The target is a nucleotide-binding universal stress UspA family protein from Actinokineospora auranticolor: MGVPGAKDGVAVVVVGIDGSQSAMNAFAWATGLARREQARLVLVFVEALTNPAYWTGVSVAGAQEAAAAYVDELRLDATRYLDPIGVPWDVVHLRGDPARGLESVAEEVAADCVVIGRSHHGGRVARSLIAEAARPVVVVP

The starting binder is a nanobody, numbered sequentially rather than by an antibody scheme: QVQLVESGGGLVQAGGSLRLSCAASGSTLIPLRRGWYRQAPGKQRELVAAINILGKLNYADSVKGRFTLSRDNAKNTVYLQMNSLKPEDTAVYYCNVRSSGNYWGQGTQVTVSS

Co-folded model of the target and the binder:
């Protein structure tokens, strides 16, 4: 039932943010896609439970405060860079496994695709998302 | 870990109103989805109303126009305003929060007398 040029492709783009350079590359790529498709960009930061503070109990509050501050900065960056180009956005902050977190957000917001950078965790997040893919996954170097 | 504190249930006459609230503690994060399910005796638990992280509302057909779900993110709390209550709304109402896990309240009884 689609008409060429009609909005039948991309309305919501989820992008994973973990502070790495490849995540910034993924953000740039996803922003371009969202702008061209007039889609909403949902930035997802998953605060991994593999942080040693969660295992030892030492400075768990400090780790959580640092994550919250990073998310505040991410919102400021999104305001600075996305608002002027007319890309609507949201920032989502979760704790847990990054791949499961990203998939959970993508399902909840009915994302048309998930964009992630190639992780220094040996690509584990990308492999996990691809193995269980319910929607297109874009991996950006 | 998320802990949920429910309040507002009780006994009310048909046509009356109740307001349920559910406050989440143990996390300051906004969950992916929050809302209410209910379970009447002999029936399966069913969705009543939910709001996702983007603000999208989803209501069961049986409660549309009578129930209103709202949120206060600063207090990490959701509210269910139930108006024009009917005996068939009688059930245990459960707060539900979805985040990295799926969390449930203890349930609060709502009884609507005819």
């Amino acid at each position: 039932m689609g008409v060429p040029g009609a909005k039948d492709g991309v309305a919501v783009v989820v992008v994973g943010i973990d502070g790495s350079q490849s995540a910034m590359n993924a953000f740039a790529w996803a922003t371009g896609l969202a702008r061209r498709e007039q889609a909403r960009l949902v930035l997802v930061f998953v605060e991994a439970l593999t942080n040693p503070a969660y295992w030892t109990g030492v400075s768990v509050a400090g780790a959580q405060e640092a994550a919250a501050a990073y998310v505040d900065e991410l919102r400021l960056d999104a305001t600075r860079y996305l608002d002027p180009i007319g890309v609507p956005w949201d920032v989502v902050h979760l704790r847990g496994d990054p791949a499961r977190g990203l998939e959970s957000v993508a399902e909840e917001v009915a994302a048309d695709c998930v964009v992630i950078g190639r992780s220094h965790h040996g690509g584990r997040v990308a492999r996990s998302l691809i193995a269980e893919a319910a929607r297109p996954v874009v991996v950006v170097p | 870990q998320v802990q949920l504190v429910e309040s507002g249930g009780g006994l009310v006459q048909a046509g009356g109103s109740l307001r349920l609230s559910c406050a989440a503690s143990g996390s300051t994060l906004i969950p992916l989805r929050r809302g209410w399910y209910r379970q009447a005796p002999g029936k399966q638990r069913e969705l009543v109303a939910a709001i996702n992280i983007l603000g999208k509302l989803n209501y069961a057909d049986s409660v549309k126009g009578r129930f209103t779900l709202s949120r206060d993110n600063a207090k990490n709390t959701v509210y269910l305003q139930m108006n024009s209550l009917k005996p068939e709304d009688t059930a245990v109402y459960y707060c539900n929060v979805r985040s990295s896990g799926n969390y449930w309240g203890q349930g609060t009884q709502v009884t609507v007398s005819s």

The target site pairs a strand, D90 to R95, with a helix carrying greasy V105 and V109 and acidic E107 and E108. All structures and binding effects here are computed, and none has been tested experimentally.

Problem: Binder R33, in CDR1, forms a salt bridge with target E108. Would R to H at position 33 strengthen the grip?

Solution: No, the predicted grip is far weaker, with no reliable binding pose. Histidine is shorter and mostly neutral, so it probably cannot replace the bridge.

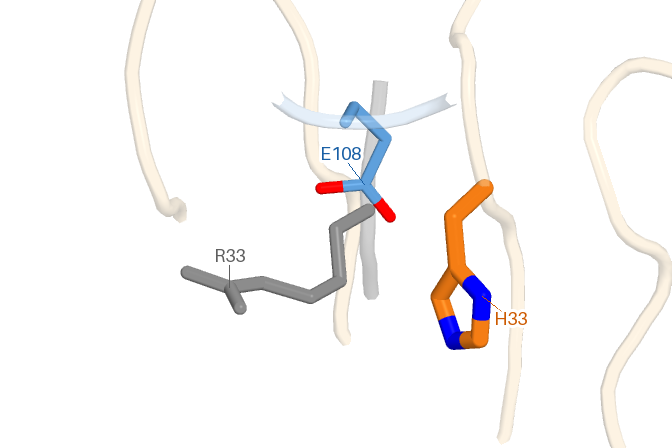
R to H at position 33 near target E108, with the old side chain gray, the new one orange and the target blue. Here and below, any dashes link polar atoms that lie close in one sampled model; a bond that most other predictions lack is treated as absent in the text.

Problem: Binder L54, in CDR2, rests against target D90 and V109. Does L to N at position 54 improve binding?

Solution: No, predicted binding declines sharply, and the binder's placement becomes uncertain. Polar asparagine likely makes a poor partner for the valine.

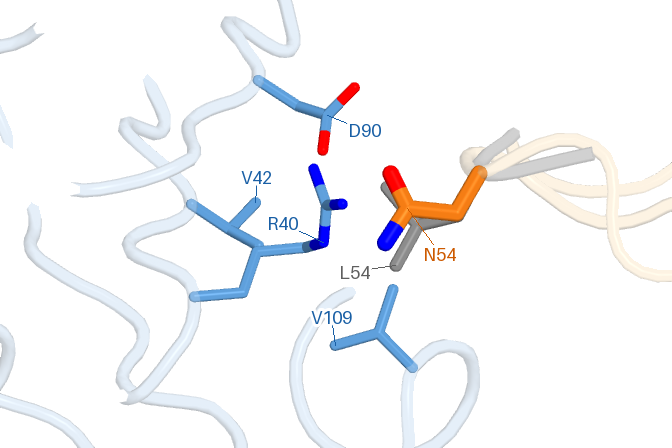
L to N at position 54, overlaid on the earlier pose near target D90 and V109.

Problem: This round makes T to G at position 28, I to T at 30 and R to M at 34, all CDR1 residues without steady target contact. Better, worse or tie?

Solution: Better, by prediction, and this becomes the working design. Binder T30 meets target V92 and hydrogen bonds with the H93 backbone, while binder L54 trades target D90 for R40. Binder G28 and M34 make no steady contact. Fastening the loop to the strand may explain the gain, though no substitution is tested alone.

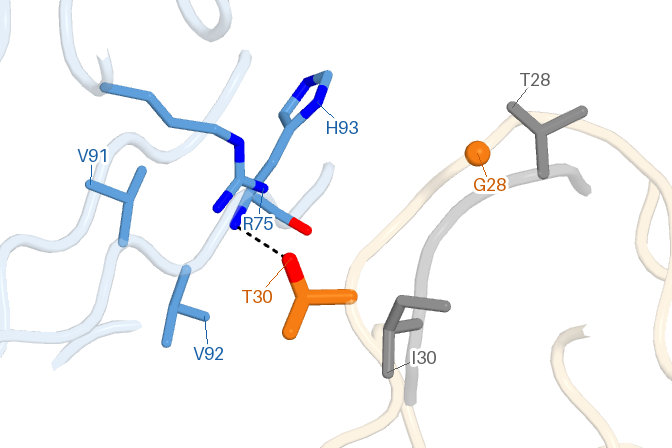
I to T at position 30 and T to G at 28, near target V92 and H93.

Problem: Binder L32 touches target V92, L94 and V105, binder N52 hydrogen bonds to the target E108 backbone, and binder I53 grazes the site. Would L to Y at position 32, N to K at 52 and I to F at 53 tighten the grip?

Solution: No, the modelled grip weakens greatly, leaving no trustworthy pose. The larger side chains may crowd the interface.

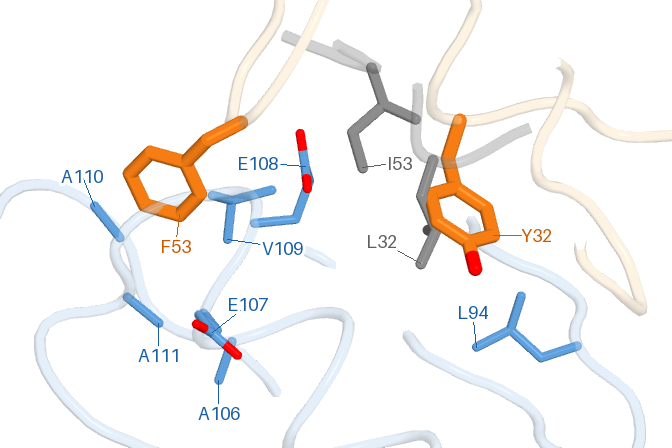
I to F at position 53 and L to Y at 32, overlaid on the earlier pose near target L94, E108 and V109.

Problem: Binder L29 lies along target H93 to R95, binder R33 pairs with target E108, and binder S99 brushes target L94. Do L to K at position 29, R to E at 33 and S to T at 99 improve on the working design?

Solution: No, predicted binding falls steeply, and no clear pose emerges. Repulsion is plausible, with lysine near target R95 and glutamate facing target E108.

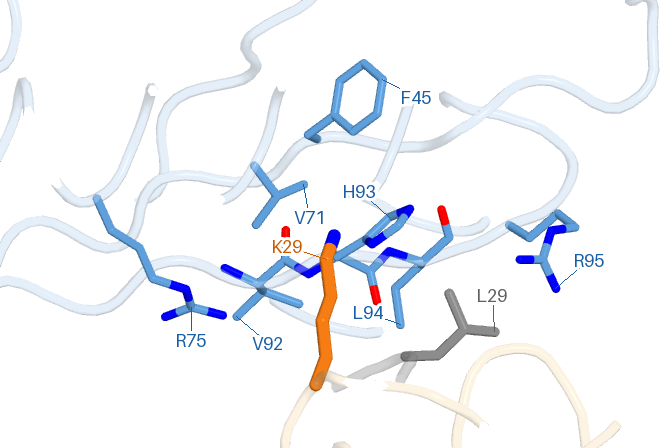
L to K at position 29, overlaid on the earlier pose near target H93 to R95.

Problem: R to F at position 33 replaces the binder's partner for target E108. Better, worse or tie?

Solution: Far worse in the model, with no dependable placement. As with histidine, a ring apparently cannot stand in for arginine.

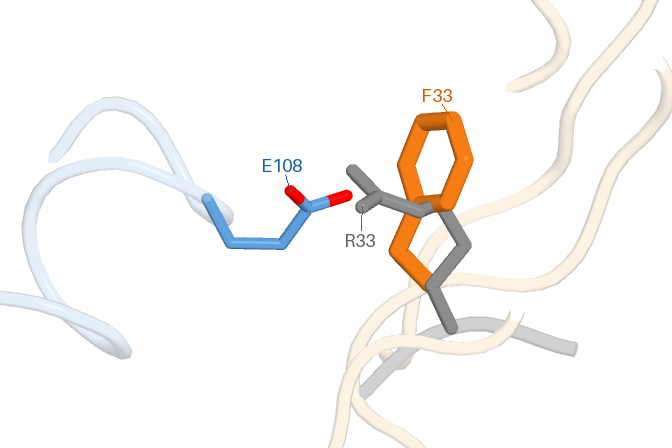
R to F at position 33, near target E108.

Problem: Binder L32 sits against target V92, L94 and V105. Would L to A at position 32 strengthen the hold?

Solution: No, the expected hold is much weaker and the pose unresolved. Alanine is probably too small to cover this hydrophobic patch between strand and helix.

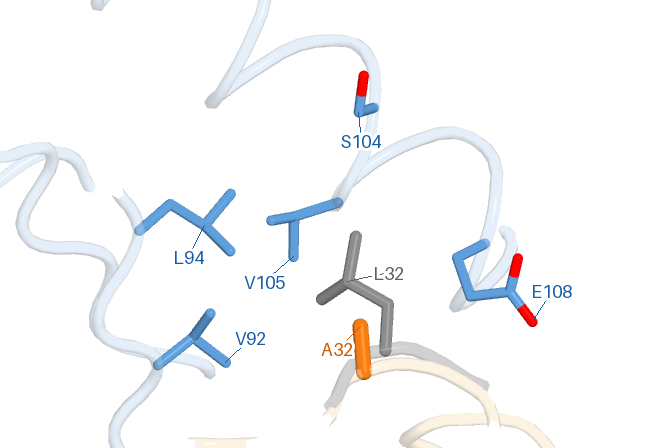
L to A at position 32, overlaid on the earlier pose near target V92, L94 and V105.

Problem: Binder L29 contacts target H93, L94 and R95. Does L to E at position 29 improve binding?

Solution: Yes, predicted binding improves, and the substitution is kept. E29 still touches target L94 and R95 and adds a hydrogen bond to the R95 backbone. The binder's S27 backbone also gains a bond to R95, while its S100 loses one. The rearranged bonds probably help, and a negative charge may suit the nearby arginine, although no salt bridge appears.

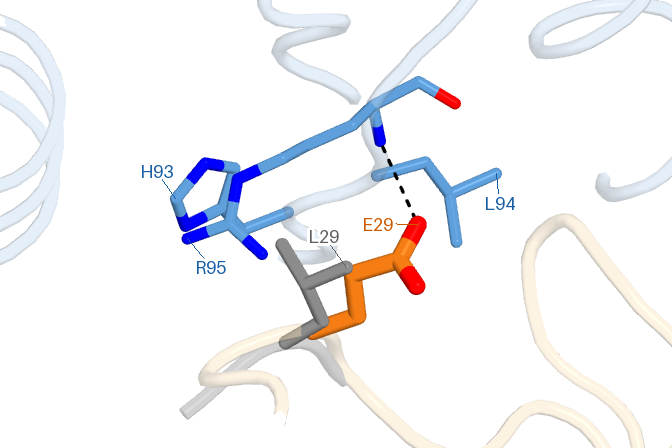
L to E at position 29, near target H93, L94 and R95.

Problem: Next come L to I at position 32, L to T at 57, N to D at 58 and G to E at 101. Of these, only L32 steadily touches the target, now at L94, S104 and V105. Better, worse or tie?

Solution: Better, as computed, and all four join the working design. I32 contacts target S104, V105 and E108, and the others still lack steady contact. Isoleucine may fit the helix more snugly, but the gain belongs to the whole set.

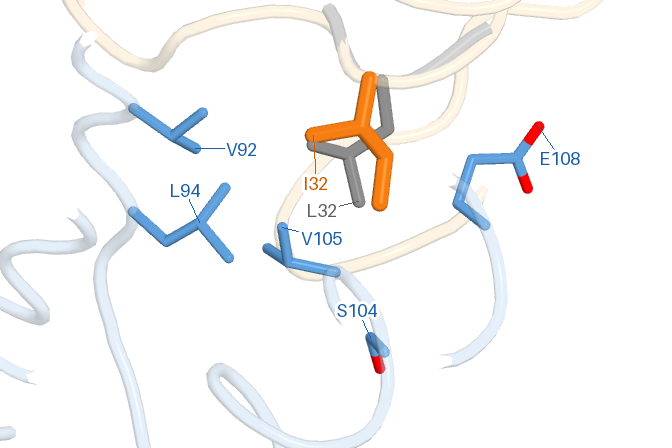
L to I at position 32, near target L94, S104, V105 and E108.

Problem: Binder S27 bonds to target R95, binder I32 and R33 hold the helix, and binder S99 skims target L94. Would S to D at position 27, I to Y at 32, R to Y at 33 and S to F at 99 strengthen the grip?

Solution: No, the predicted grip is far weaker, without a credible pose. Losing the arginine likely hurts, and three new rings may not fit.

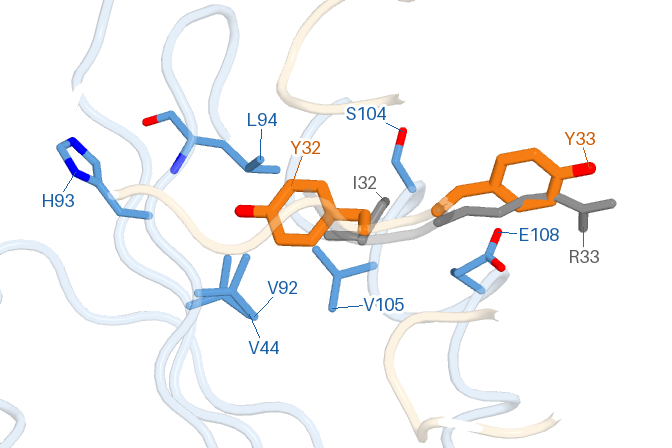
I to Y at position 32 and R to Y at 33, overlaid on the earlier pose near target L94, V105 and E108.

Problem: Binder E29 engages target L94 and R95, binder I53 touches target V109, and binder T57 has no steady partner. Do E to F at position 29, I to L at 53 and T to I at 57 improve binding?

Solution: No, modelled binding declines. L53 reaches target V92 as well as V109, but F29 only grazes target H93, and I57 stays unengaged. The loss at position 29 may outweigh the extra packing.

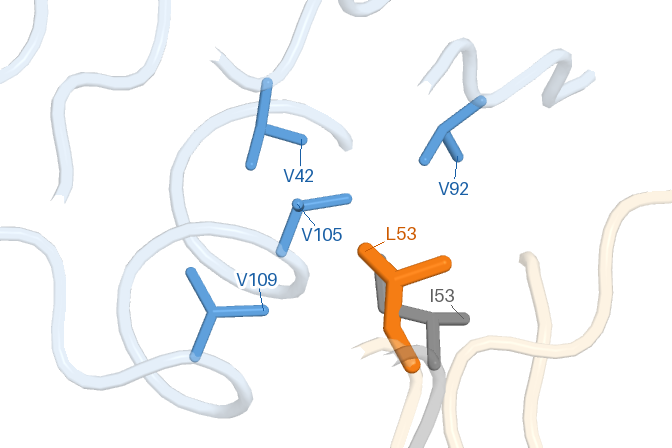
I to L at position 53, near target V92 and V109.

Problem: Binder T30 bonds to the target H93 backbone, binder I53 meets target V109, and binder L54 rests on target V12, R40 and V109. Is T to W at position 30, with I to L at 53 and L to W at 54, better, worse or a tie?

Solution: Far worse, by prediction, and the binder finds no settled position. Two tryptophans are probably too bulky here.

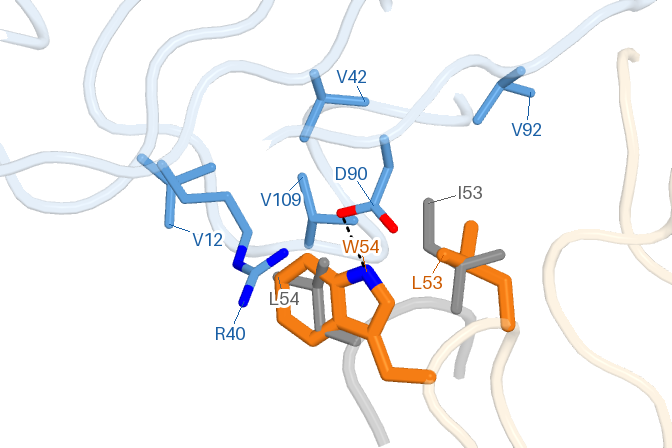
L to W at position 54 and I to L at 53, near target V12, R40 and V109.

Problem: The binder's G28 backbone now bonds to target H93, its E29 bonds to target R95, and its D58 lacks steady contact. Would G to T at position 28, E to F at 29 and D to N at 58 strengthen the grip?

Solution: No, the computed grip is far weaker. T28 leans on target H93, while F29 and N58 have no steady contact. The hydrogen bonds from binder positions 27 to 29 disappear, which probably loosens the loop from the strand.

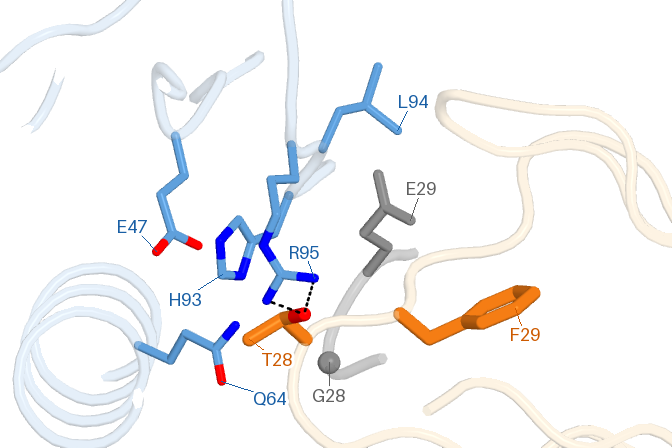
E to F at position 29 and G to T at 28, near target H93, L94 and R95.

Problem: Binder T30 holds the strand, while I32 and R33 hold the helix, and R98 in CDR3 forms salt bridges with target E107 and E108. Do T to L at position 30, I to V at 32, R to K at 33 and R to Q at 98 improve binding?

Solution: No, predicted binding drops heavily, and the pose is in doubt. Lysine keeps the charge at 33, but the set gives up a hydroxyl, some hydrophobic bulk and the charge at 98, any of which could matter.

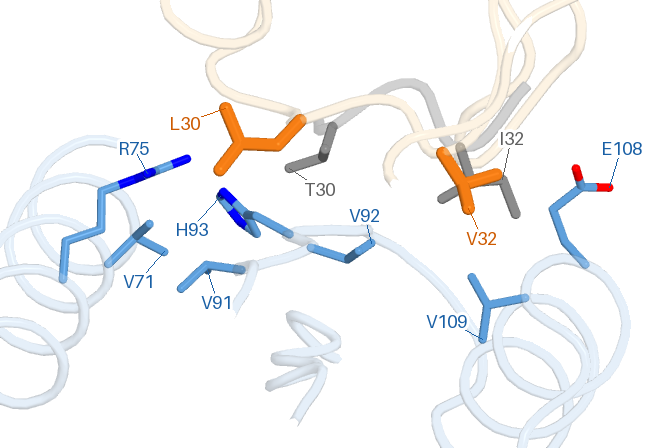
T to L at position 30 and I to V at 32, near target V92, H93 and E108.

Problem: Binder E29 and T30 hydrogen bond to the strand, and binder I53 and L54 cover target V109. Is E to D at position 29, with T to Y at 30, I to E at 53 and L to M at 54, better, worse or a tie?

Solution: Far worse in the model, with no convincing placement. The shorter aspartate and larger tyrosine may disrupt the strand bonds, and glutamate likely sits poorly against a valine on an acidic helix.

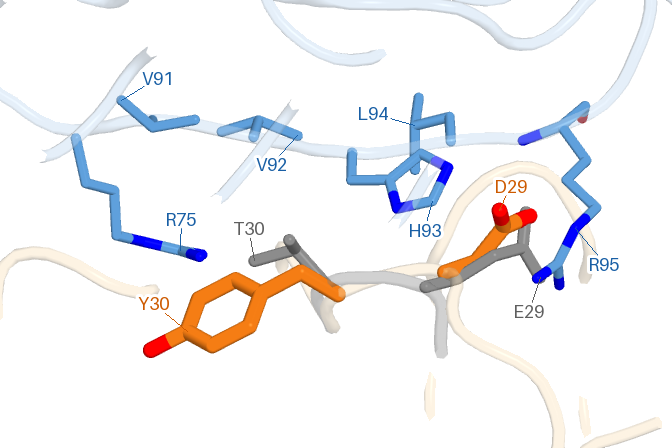
T to Y at position 30 and E to D at 29, overlaid on the earlier pose near target V92 to R95.

Problem: Binder G28 bonds to target H93, binder I32 lies against the helix, and binder R98 engages target S104, E107 and E108. Would G to I at position 28, I to A at 32 and R to K at 98 tighten the hold?

Solution: No, the expected hold is much weaker, and no reliable pose remains. Alanine at 32 is damaging on its own in an earlier round, so lost packing is a likely cause, though the other substitutions may contribute.

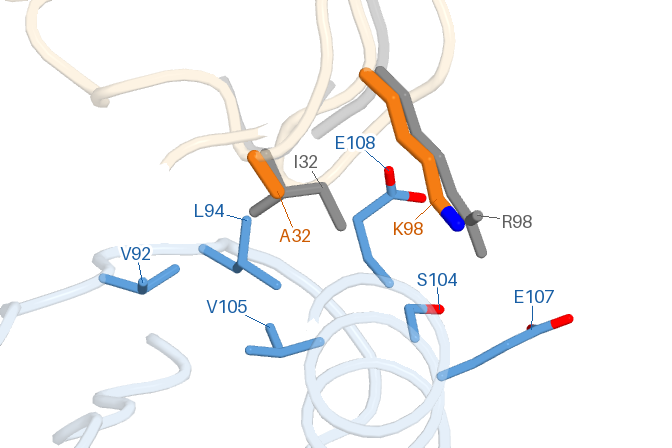
I to A at position 32 and R to K at 98, overlaid on the earlier pose near target S104, V105, E107 and E108.

The best design comes from round nine and is predicted to bind far better than the start, carrying G28, E29, T30, I32, M34, T57, D58 and E101: QVQLVESGGGLVQAGGSLRLSCAASGSGETPIRMGWYRQAPGKQRELVAAINILGKTDYADSVKGRFTLSRDNAKNTVYLQMNSLKPEDTAVYYCNVRSSENYWGQGTQVTVSS

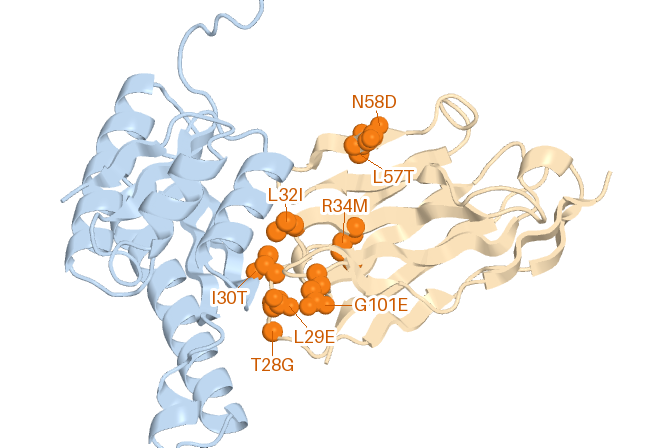
The whole final complex, with the target pale blue, the binder pale orange and the changed side chains as orange spheres.

The predictions favor a binder that holds both strand and helix. Along the strand, binder positions 27 to 30 hydrogen bond with target H93 and R95, with glycine at 28, glutamate at 29 and threonine at 30 the best combination tried. On the helix, they favor isoleucine or leucine at 32 against target V105, and arginines at 33 and 98 facing the target's glutamates. In CDR2, N52 bonds to the target E108 backbone, while aliphatic I53 and L54 cover target V109.

Single substitutions support the choices at 29, 32, 33 and 54, while the rest are inferred from contacts and grouped changes. The predictions argue against replacing binder R33, shrinking position 32 to alanine or putting asparagine at 54. Every variant that adds an aromatic ring to this interface also fares worse in the model.